Side-chain requirements for a minibinder against a stress-response A/B barrel protein

The chosen site on this alphaproteobacterial stress-response A/B barrel domain-containing protein posed a problem of mixed chemistry. Leucine, isoleucine and valine side chains, which favor burial, lay among histidines, serines and amides, which need hydrogen-bond partners once water is displaced. A binder had to accommodate both across a surface of helix, strand and loop.

The target sequence was: MSIKHVVLVEWKDNADEATINDFFNSVSDFVGKIDGVQEVEWGINFTDRAGNFSHAGIVTMDNKETLEKYGPHPLHQAALSIASPILQNIMVVDFVPN

The starting design, a helical minibinder of 88 residues, was: SVKEIRKAIIKLLSVILLQLKLGEYNEEMYEEIKKAYEKAQNAPPDDPEAIEEVIEELMEILEKNPSPAFEAFKEQAAEIMKKLKEAQ

This is the structural model for those sequences.
Amino acid sequence: MSIKHVVLVEWKDNADEATINDFFNSVSDFVGKIDGVQEVEWGINFTDRAGNFSHAGIVTMDNKETLEKYGPHPLHQAALSIASPILQNIMVVDFVPN
Amino acid sequence: SVKEIRKAIIKLLSVILLQLKLGEYNEEMYEEIKKAYEKAQNAPPDDPEAIEEVIEELMEILEKNPSPAFEAFKEQAAEIMKKLKEAQ
């Protein structure tokens, strides 16, 4: 059963667009490099219903075992090191589509 | 320098906090790491004893919460401690 790993991101006031893009480009590169990662989508939130959460990302994975391996993966941890200095808040939802 | 070591440990703590939120949520561990993060942020920039204490606390937290996700963090904490000792 495929899964959706969904994140909403609020960035700090000092966050620059280039660094935000570097983070999401790094995550997009997981396709073909992290086994079981099937698709990465991300974008700018264009409505005002989620407060200061300005960006969203969705990582599609082939199963829950992939999610367990995704967390400790060196490429994922490297991407986190790009985001963590400029991150204000994050919300995470993991679900199996019906 | 000790100032750069402080920046390095703060960054490492922030990455661990993010890792916990994204995957292996453990509220007790999260709060312990958050306290260490705040201690490092509040430490004087050139206070090696304060920074050493933070690194030791992180190593203890990681040791009592074993996980494949945390092995790289243990190695990074040990490297930061080594650099702190060399900077003195």

All structures and binding changes described here were computed, and none was observed experimentally. Each candidate was compared with the parent sequence, the best design up to that point. Substituted positions always belong to the binder, and the residues they touched to the target.

The first candidate had histidine in place of Lys11 and proline in place of Gln19, both in helix 1. Lys11 had rested against target Ser81, while Gln19 had hydrogen-bonded to the Gly71 backbone and touched Leu80. According to the structural model, the pair decreased binding. No reliable pose emerged, possibly because proline, lacking a backbone amide hydrogen, disturbed the helix.

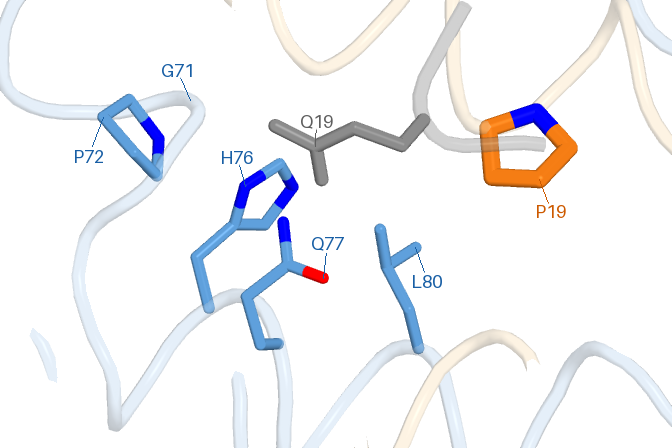
Proline in place of Gln19 near target Gly71, Gln77 and Leu80, with the old side chain gray, the new one orange and target residues blue. In every panel, a dashed line is a polar contact in that particular model; the text counts only contacts that most of the models share.

The next carried serine in place of Lys11, the neighbor of target Ser81, and tyrosine in place of Leu22, which had lain against Leu80 and Ile90. Given these substitutions, the model would expect diminished binding. The binder's placement was uncertain, though a rigid aromatic ring may have been too large for position 22.

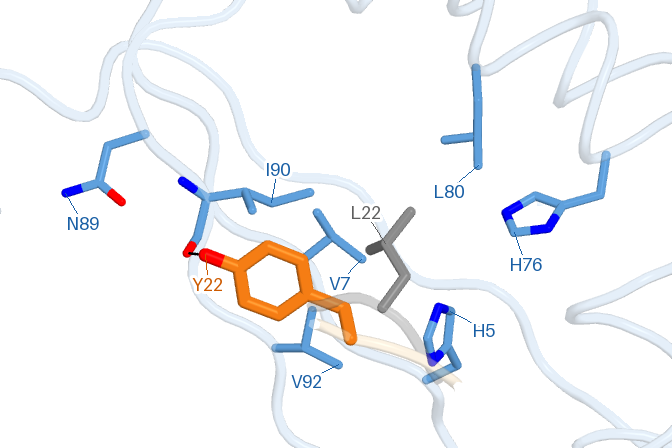
Tyrosine in place of Leu22, with target His5, His76, Leu80 and Ile90.

Serine in place of Lys11 was then combined with phenylalanine in place of Val15, tryptophan in place of Gln19 and alanine in place of the loop residue Pro68. The first three positions had covered target Ser81, Leu80 and Gly71, and Pro68 had grazed Pro72. With the parent sequence as the baseline, the set lowered predicted affinity. The complex could not be modelled confidently; two large rings on one helical face may have crowded it.

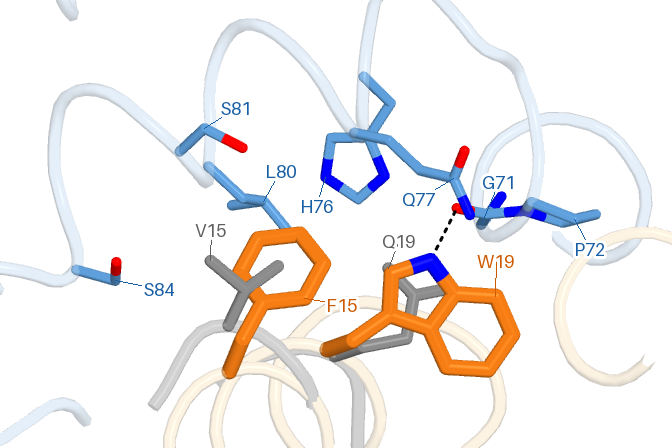
Tryptophan in place of Gln19 and phenylalanine in place of Val15, near target Gln77, Leu80 and Ser81.

Another candidate had valine in place of Ser14, serine in place of Gln19, aspartate in place of Asn26 and arginine in place of Ala69. Ser14 and Gln19 had hydrogen-bonded to target Ser84 and Gly71, Ala69 in helix 4 had met Pro72 and Gln77, and the loop residue Asn26 had no steady partner. The model indicated decreased binding, and gave no dependable contacts to explain it.

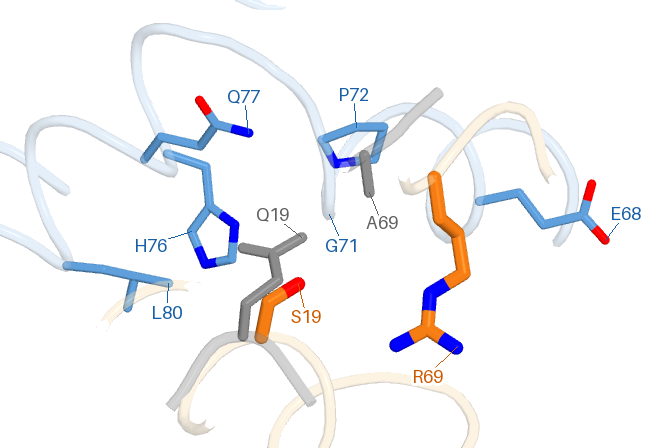
Serine in place of Gln19 and arginine in place of Ala69, near target Gly71, Pro72 and Gln77.

Asparagine in place of Ser14, the partner of target Ser84, was paired with tryptophan in place of Phe73, which had leaned on Gln77 from helix 4. Binding was expected to be diminished. Both side chains had grown, but without a trustworthy pose crowding remained a conjecture.

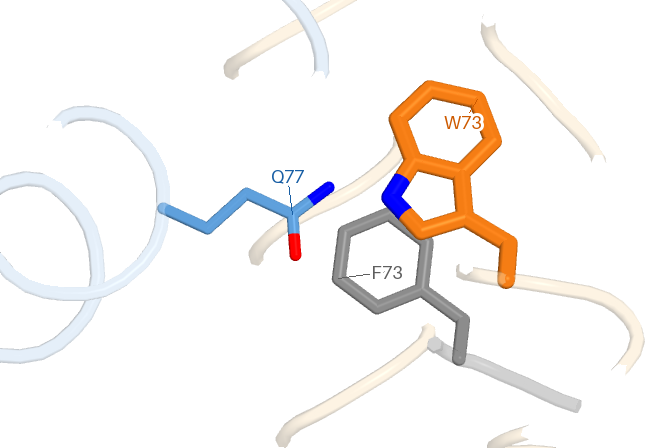
Tryptophan in place of Phe73, beside target Gln77.

Glutamate in place of Gln19, which had bonded to the target's Gly71 backbone, came with aspartate in place of the non-contacting Asn26. Relative to the parent sequence, predicted affinity fell, and the pose was unresolved. Glutamate ordinarily cannot donate a hydrogen bond to a backbone carbonyl, which may have contributed.

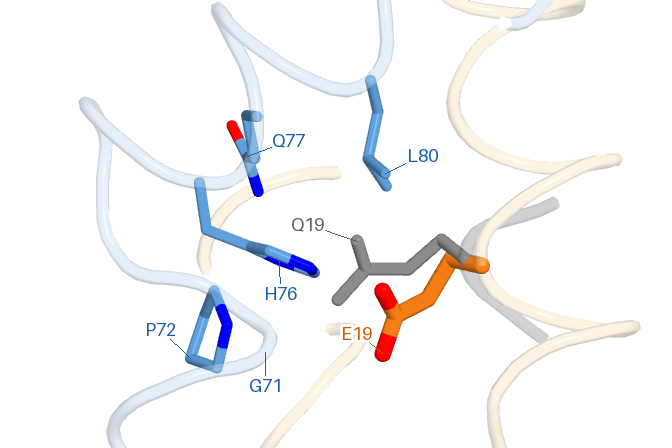
Glutamate in place of Gln19, near target Gly71 and Leu80.

The following candidate had arginine in place of Lys11, histidine in place of Leu22, tryptophan in place of Tyr37 and serine in place of Pro68. Lys11 had touched target Ser81, Leu22 had touched Leu80 and Ile90, and Pro68 had skimmed Pro72; Tyr37 in helix 2 had no lasting contact. According to the model, binding decreased sharply. No secure pose was available to show why.

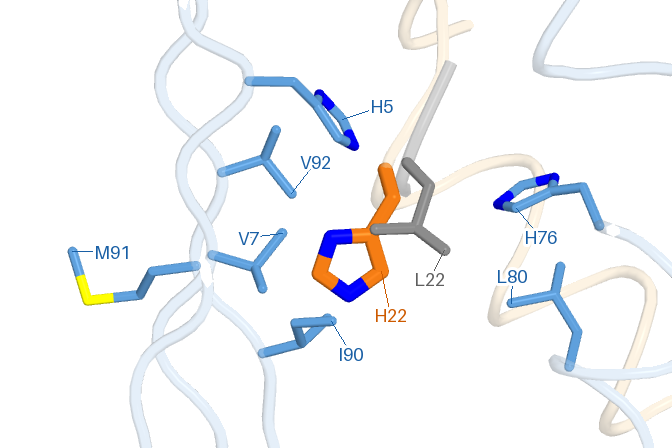
Histidine in place of Leu22, overlaid on the parent sequence's pose, with target His5, His76 and Ile90.

Asparagine in place of both Val15 and Gln19 accompanied threonine in place of Leu18 and phenylalanine in place of Ala69. The three helix 1 residues had surrounded target Leu80, with Leu18 also reaching Ser84, Leu87 and Ile90, while Ala69 had adjoined Pro72. The model would expect greatly diminished binding. No convincing complex formed, plausibly because polar side chains at 15 and 18 suited the hydrophobic patch poorly.

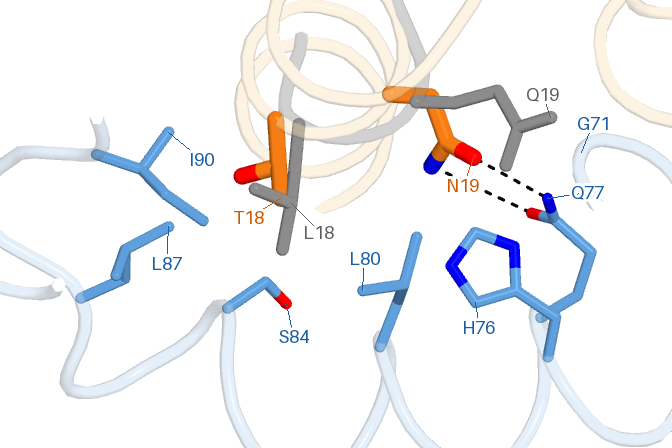
Threonine in place of Leu18 and asparagine in place of Gln19, near target Leu80, Leu87 and Ile90.

Glutamate in place of Leu22, which had covered target Leu80 and Ile90, was tried with glutamine in place of Ala72, which had brushed Gln77. Against the parent sequence, still the starting design, the pair raised predicted affinity and was carried forward. Glu22 hydrogen-bonded to target His5 and His76 and lay against Ile90 and Val92, whereas Gln72 made only glancing contacts. Binder Gln19 gained a bond to Gln77, and Val15 lost touch with Leu80. A flexible carboxylate able to engage both histidines was the likelier explanation, although it was not tested alone.

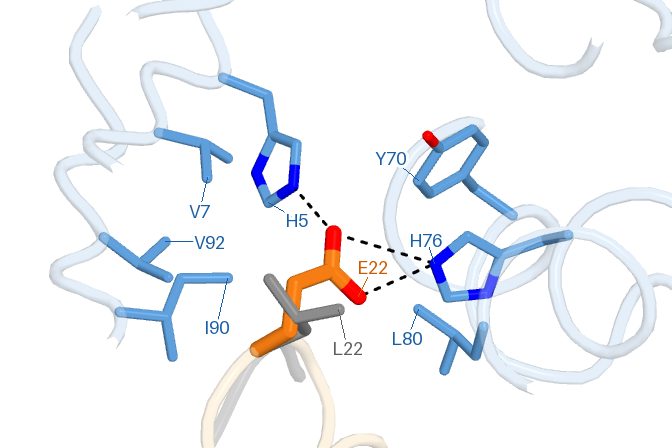
Glutamate in place of Leu22, with target His5, His76, Ile90 and Val92.

The next candidate had valine in place of Gly23 in helix 1 and serine in place of Phe70 in helix 4, neither of which had steadily touched the target. According to the model, binding increased, and both were retained. Val23 settled against target Gly71 and His76, while Ser70 remained out of contact. Binder Val15 regained Leu80 and Gln72 bonded to the Pro72 backbone, although Ala69 lost its bond to Gln77. Valine probably filled space that glycine had left empty, but an indirect effect of Ser70 could not be excluded.

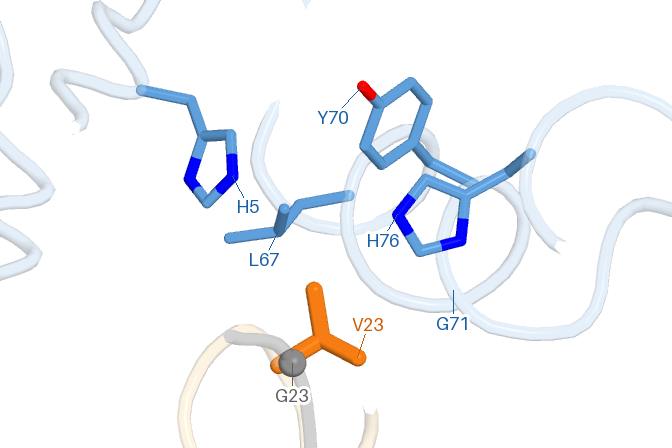
Valine in place of Gly23, near target Gly71 and His76.

Glycine in place of Ser14, asparagine in place of Gln19, serine in place of Ala69 and histidine in place of Phe73 were introduced together. The old residues had bonded to target Ser84 and Gly71 and rested on Pro72 and Gln77, respectively. The model would expect improved binding, and this became the parent sequence. Asn19 and His73 both hydrogen-bonded to target Gln77, with Asn19 also touching Leu80. Ser69 stayed on Pro72, Gln72 eased away from it, and Gly14 scarcely met Ser84. Satisfying the Gln77 amide from two helices may have outweighed the lost bonds. Asn19 had also appeared in an earlier, weaker candidate, so its context evidently mattered.

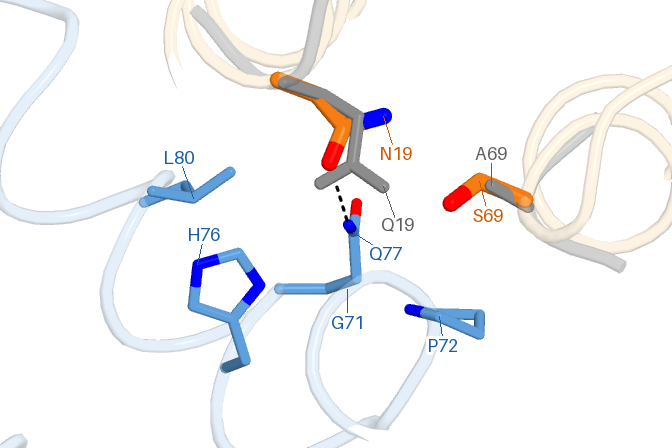
Asparagine in place of Gln19 and serine in place of Ala69, near target Pro72, Gln77 and Leu80.

Valine in place of Leu18 was paired with asparagine in place of Ser69. Leu18 had by then spanned target Leu80, Ala83, Ser84, Leu87 and Ile90, and Ser69 had touched Pro72. From the parent sequence's baseline, predicted affinity dropped steeply. Asn69 kept its contact, but Val18 no longer reached Ala83 or Ile90, suggesting that it was too short for the patch.

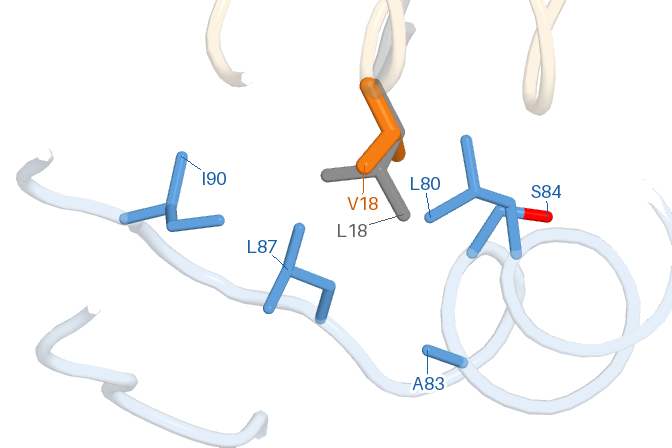
Valine in place of Leu18, with target Leu80, Ala83, Leu87 and Ile90.

Isoleucine in place of Leu18, on that same patch, came with aspartate in place of Asn19, the partner of target Gln77 and Leu80. The model indicated decreased binding. Asp19 preserved both contacts, but Ile18 missed Ile90; binder Val23 also lost His76, while Glu22 gained Val92. Since isoleucine matches leucine in size, the position of its branch may have mattered.

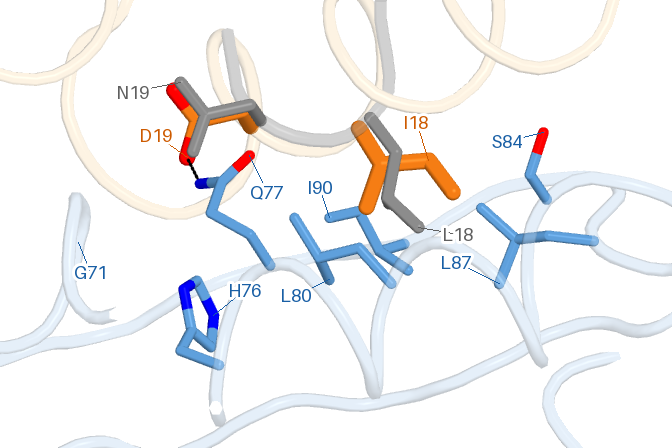
Isoleucine in place of Leu18 and aspartate in place of Asn19, near target Gln77, Leu80 and Ile90.

Aspartate in place of Asn19, beside target Gln77 and Leu80, was next combined with arginine in place of Met81, a helix 4 residue without steady target contact. Binding was expected to be much diminished, and the pose became unreliable. Arginine may have disturbed the binder's own packing, though no contacts showed this.

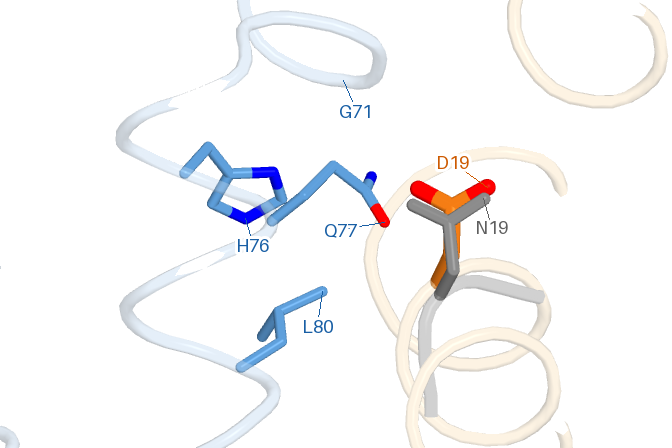
Aspartate in place of Asn19, with target Gln77 and Leu80.

A further candidate had arginine in place of Lys11, phenylalanine in place of Gly14, glutamine in place of Asn19 and histidine in place of Lys21. Lys11 and Gly14 had faced target Ser81 and Ser84, Asn19 had bonded to Gln77, and Lys21 had bonded to Asn89 while lying across Ile90. Compared with the parent sequence, predicted affinity was far lower. No firm pose resulted; a bulky ring at 14 and shorter reach at 21 were both possible causes.

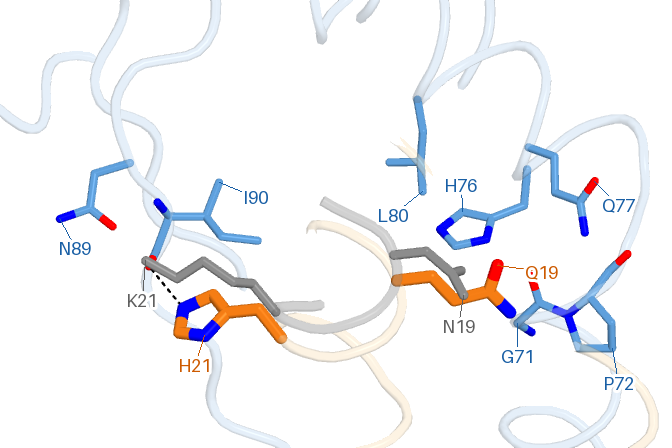
Glutamine in place of Asn19 and histidine in place of Lys21, near target Gln77, Asn89 and Ile90.

Aspartate in place of Asn19, again at target Gln77 and Leu80, was paired with valine in place of Gln72, which had lightly touched Pro72 and Gln77. According to the model, binding was essentially unaffected, and the parent sequence stood. Asp19 kept asparagine's contacts, and Val72 rested on Pro72. Unless valine masked a cost, aspartate was tolerated, implicating the accompanying substitutions in the two earlier Asp19 candidates.

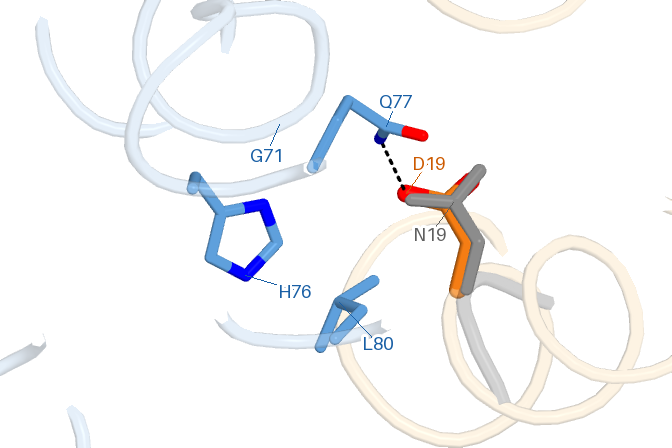
Aspartate in place of Asn19, among target Gly71, His76, Gln77 and Leu80.

Isoleucine in place of Val15, which had touched target Leu80 and Ser81, was combined with asparagine in place of Val23, which had touched Gly71 and His76. The model would expect strongly diminished binding. Ile15 kept the same partners, Asn23 stayed on Gly71 and hydrogen-bonded to His76, and binder Glu22 gained Val92 while Lys11 lost Ser81. These contacts scarcely explained so large a decline, although burying an amide or wedging in a larger side chain could have been costly.

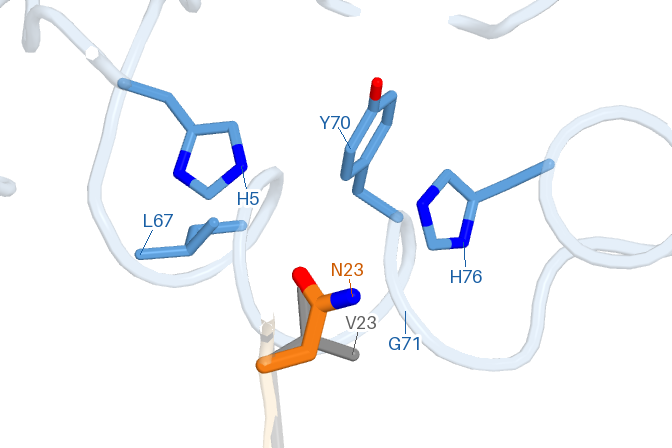
Asparagine in place of Val23, near target Gly71 and His76.

The best design overall therefore carried Gly14, Asn19, Glu22, Val23, Ser69, Ser70, Gln72 and His73. Its interface was modelled with confidence, and it was predicted to bind far better than the starting design.

Its sequence was: SVKEIRKAIIKLLGVILLNLKEVEYNEEMYEEIKKAYEKAQNAPPDDPEAIEEVIEELMEILEKNPSPSSEQHKEQAAEIMKKLKEAQ

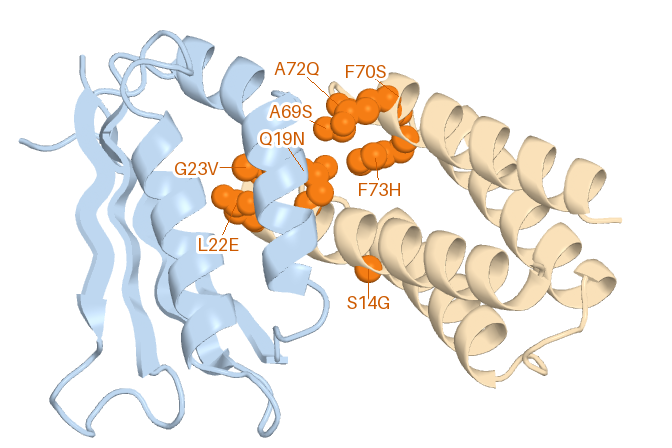
The final complex, with the target pale blue, the binder pale orange and side chains differing from the starting design as orange spheres.

The predictions favored an interface carried mainly by binder helix 1. They preferred leucine at 18 over the target's Leu80, Leu87 and Ile90 patch, compact valines at 15 and 23, and glutamate at 22 between target His5 and His76. Target Gln77 was best served by a short hydrogen-bonding side chain at 19, asparagine or perhaps aspartate, together with histidine at 73. Lysines at 11 and 21 reached target Ser81 and Asn89, while Pro68 and a small residue at 69 covered target Pro72. Although substitutions were never tested singly, the predictions argued against branching next to the backbone at 18, proline within helix 1, polar residues at 15 or 23, arginine at 81, and aromatic rings at 14, 15, 19, 22 or 69.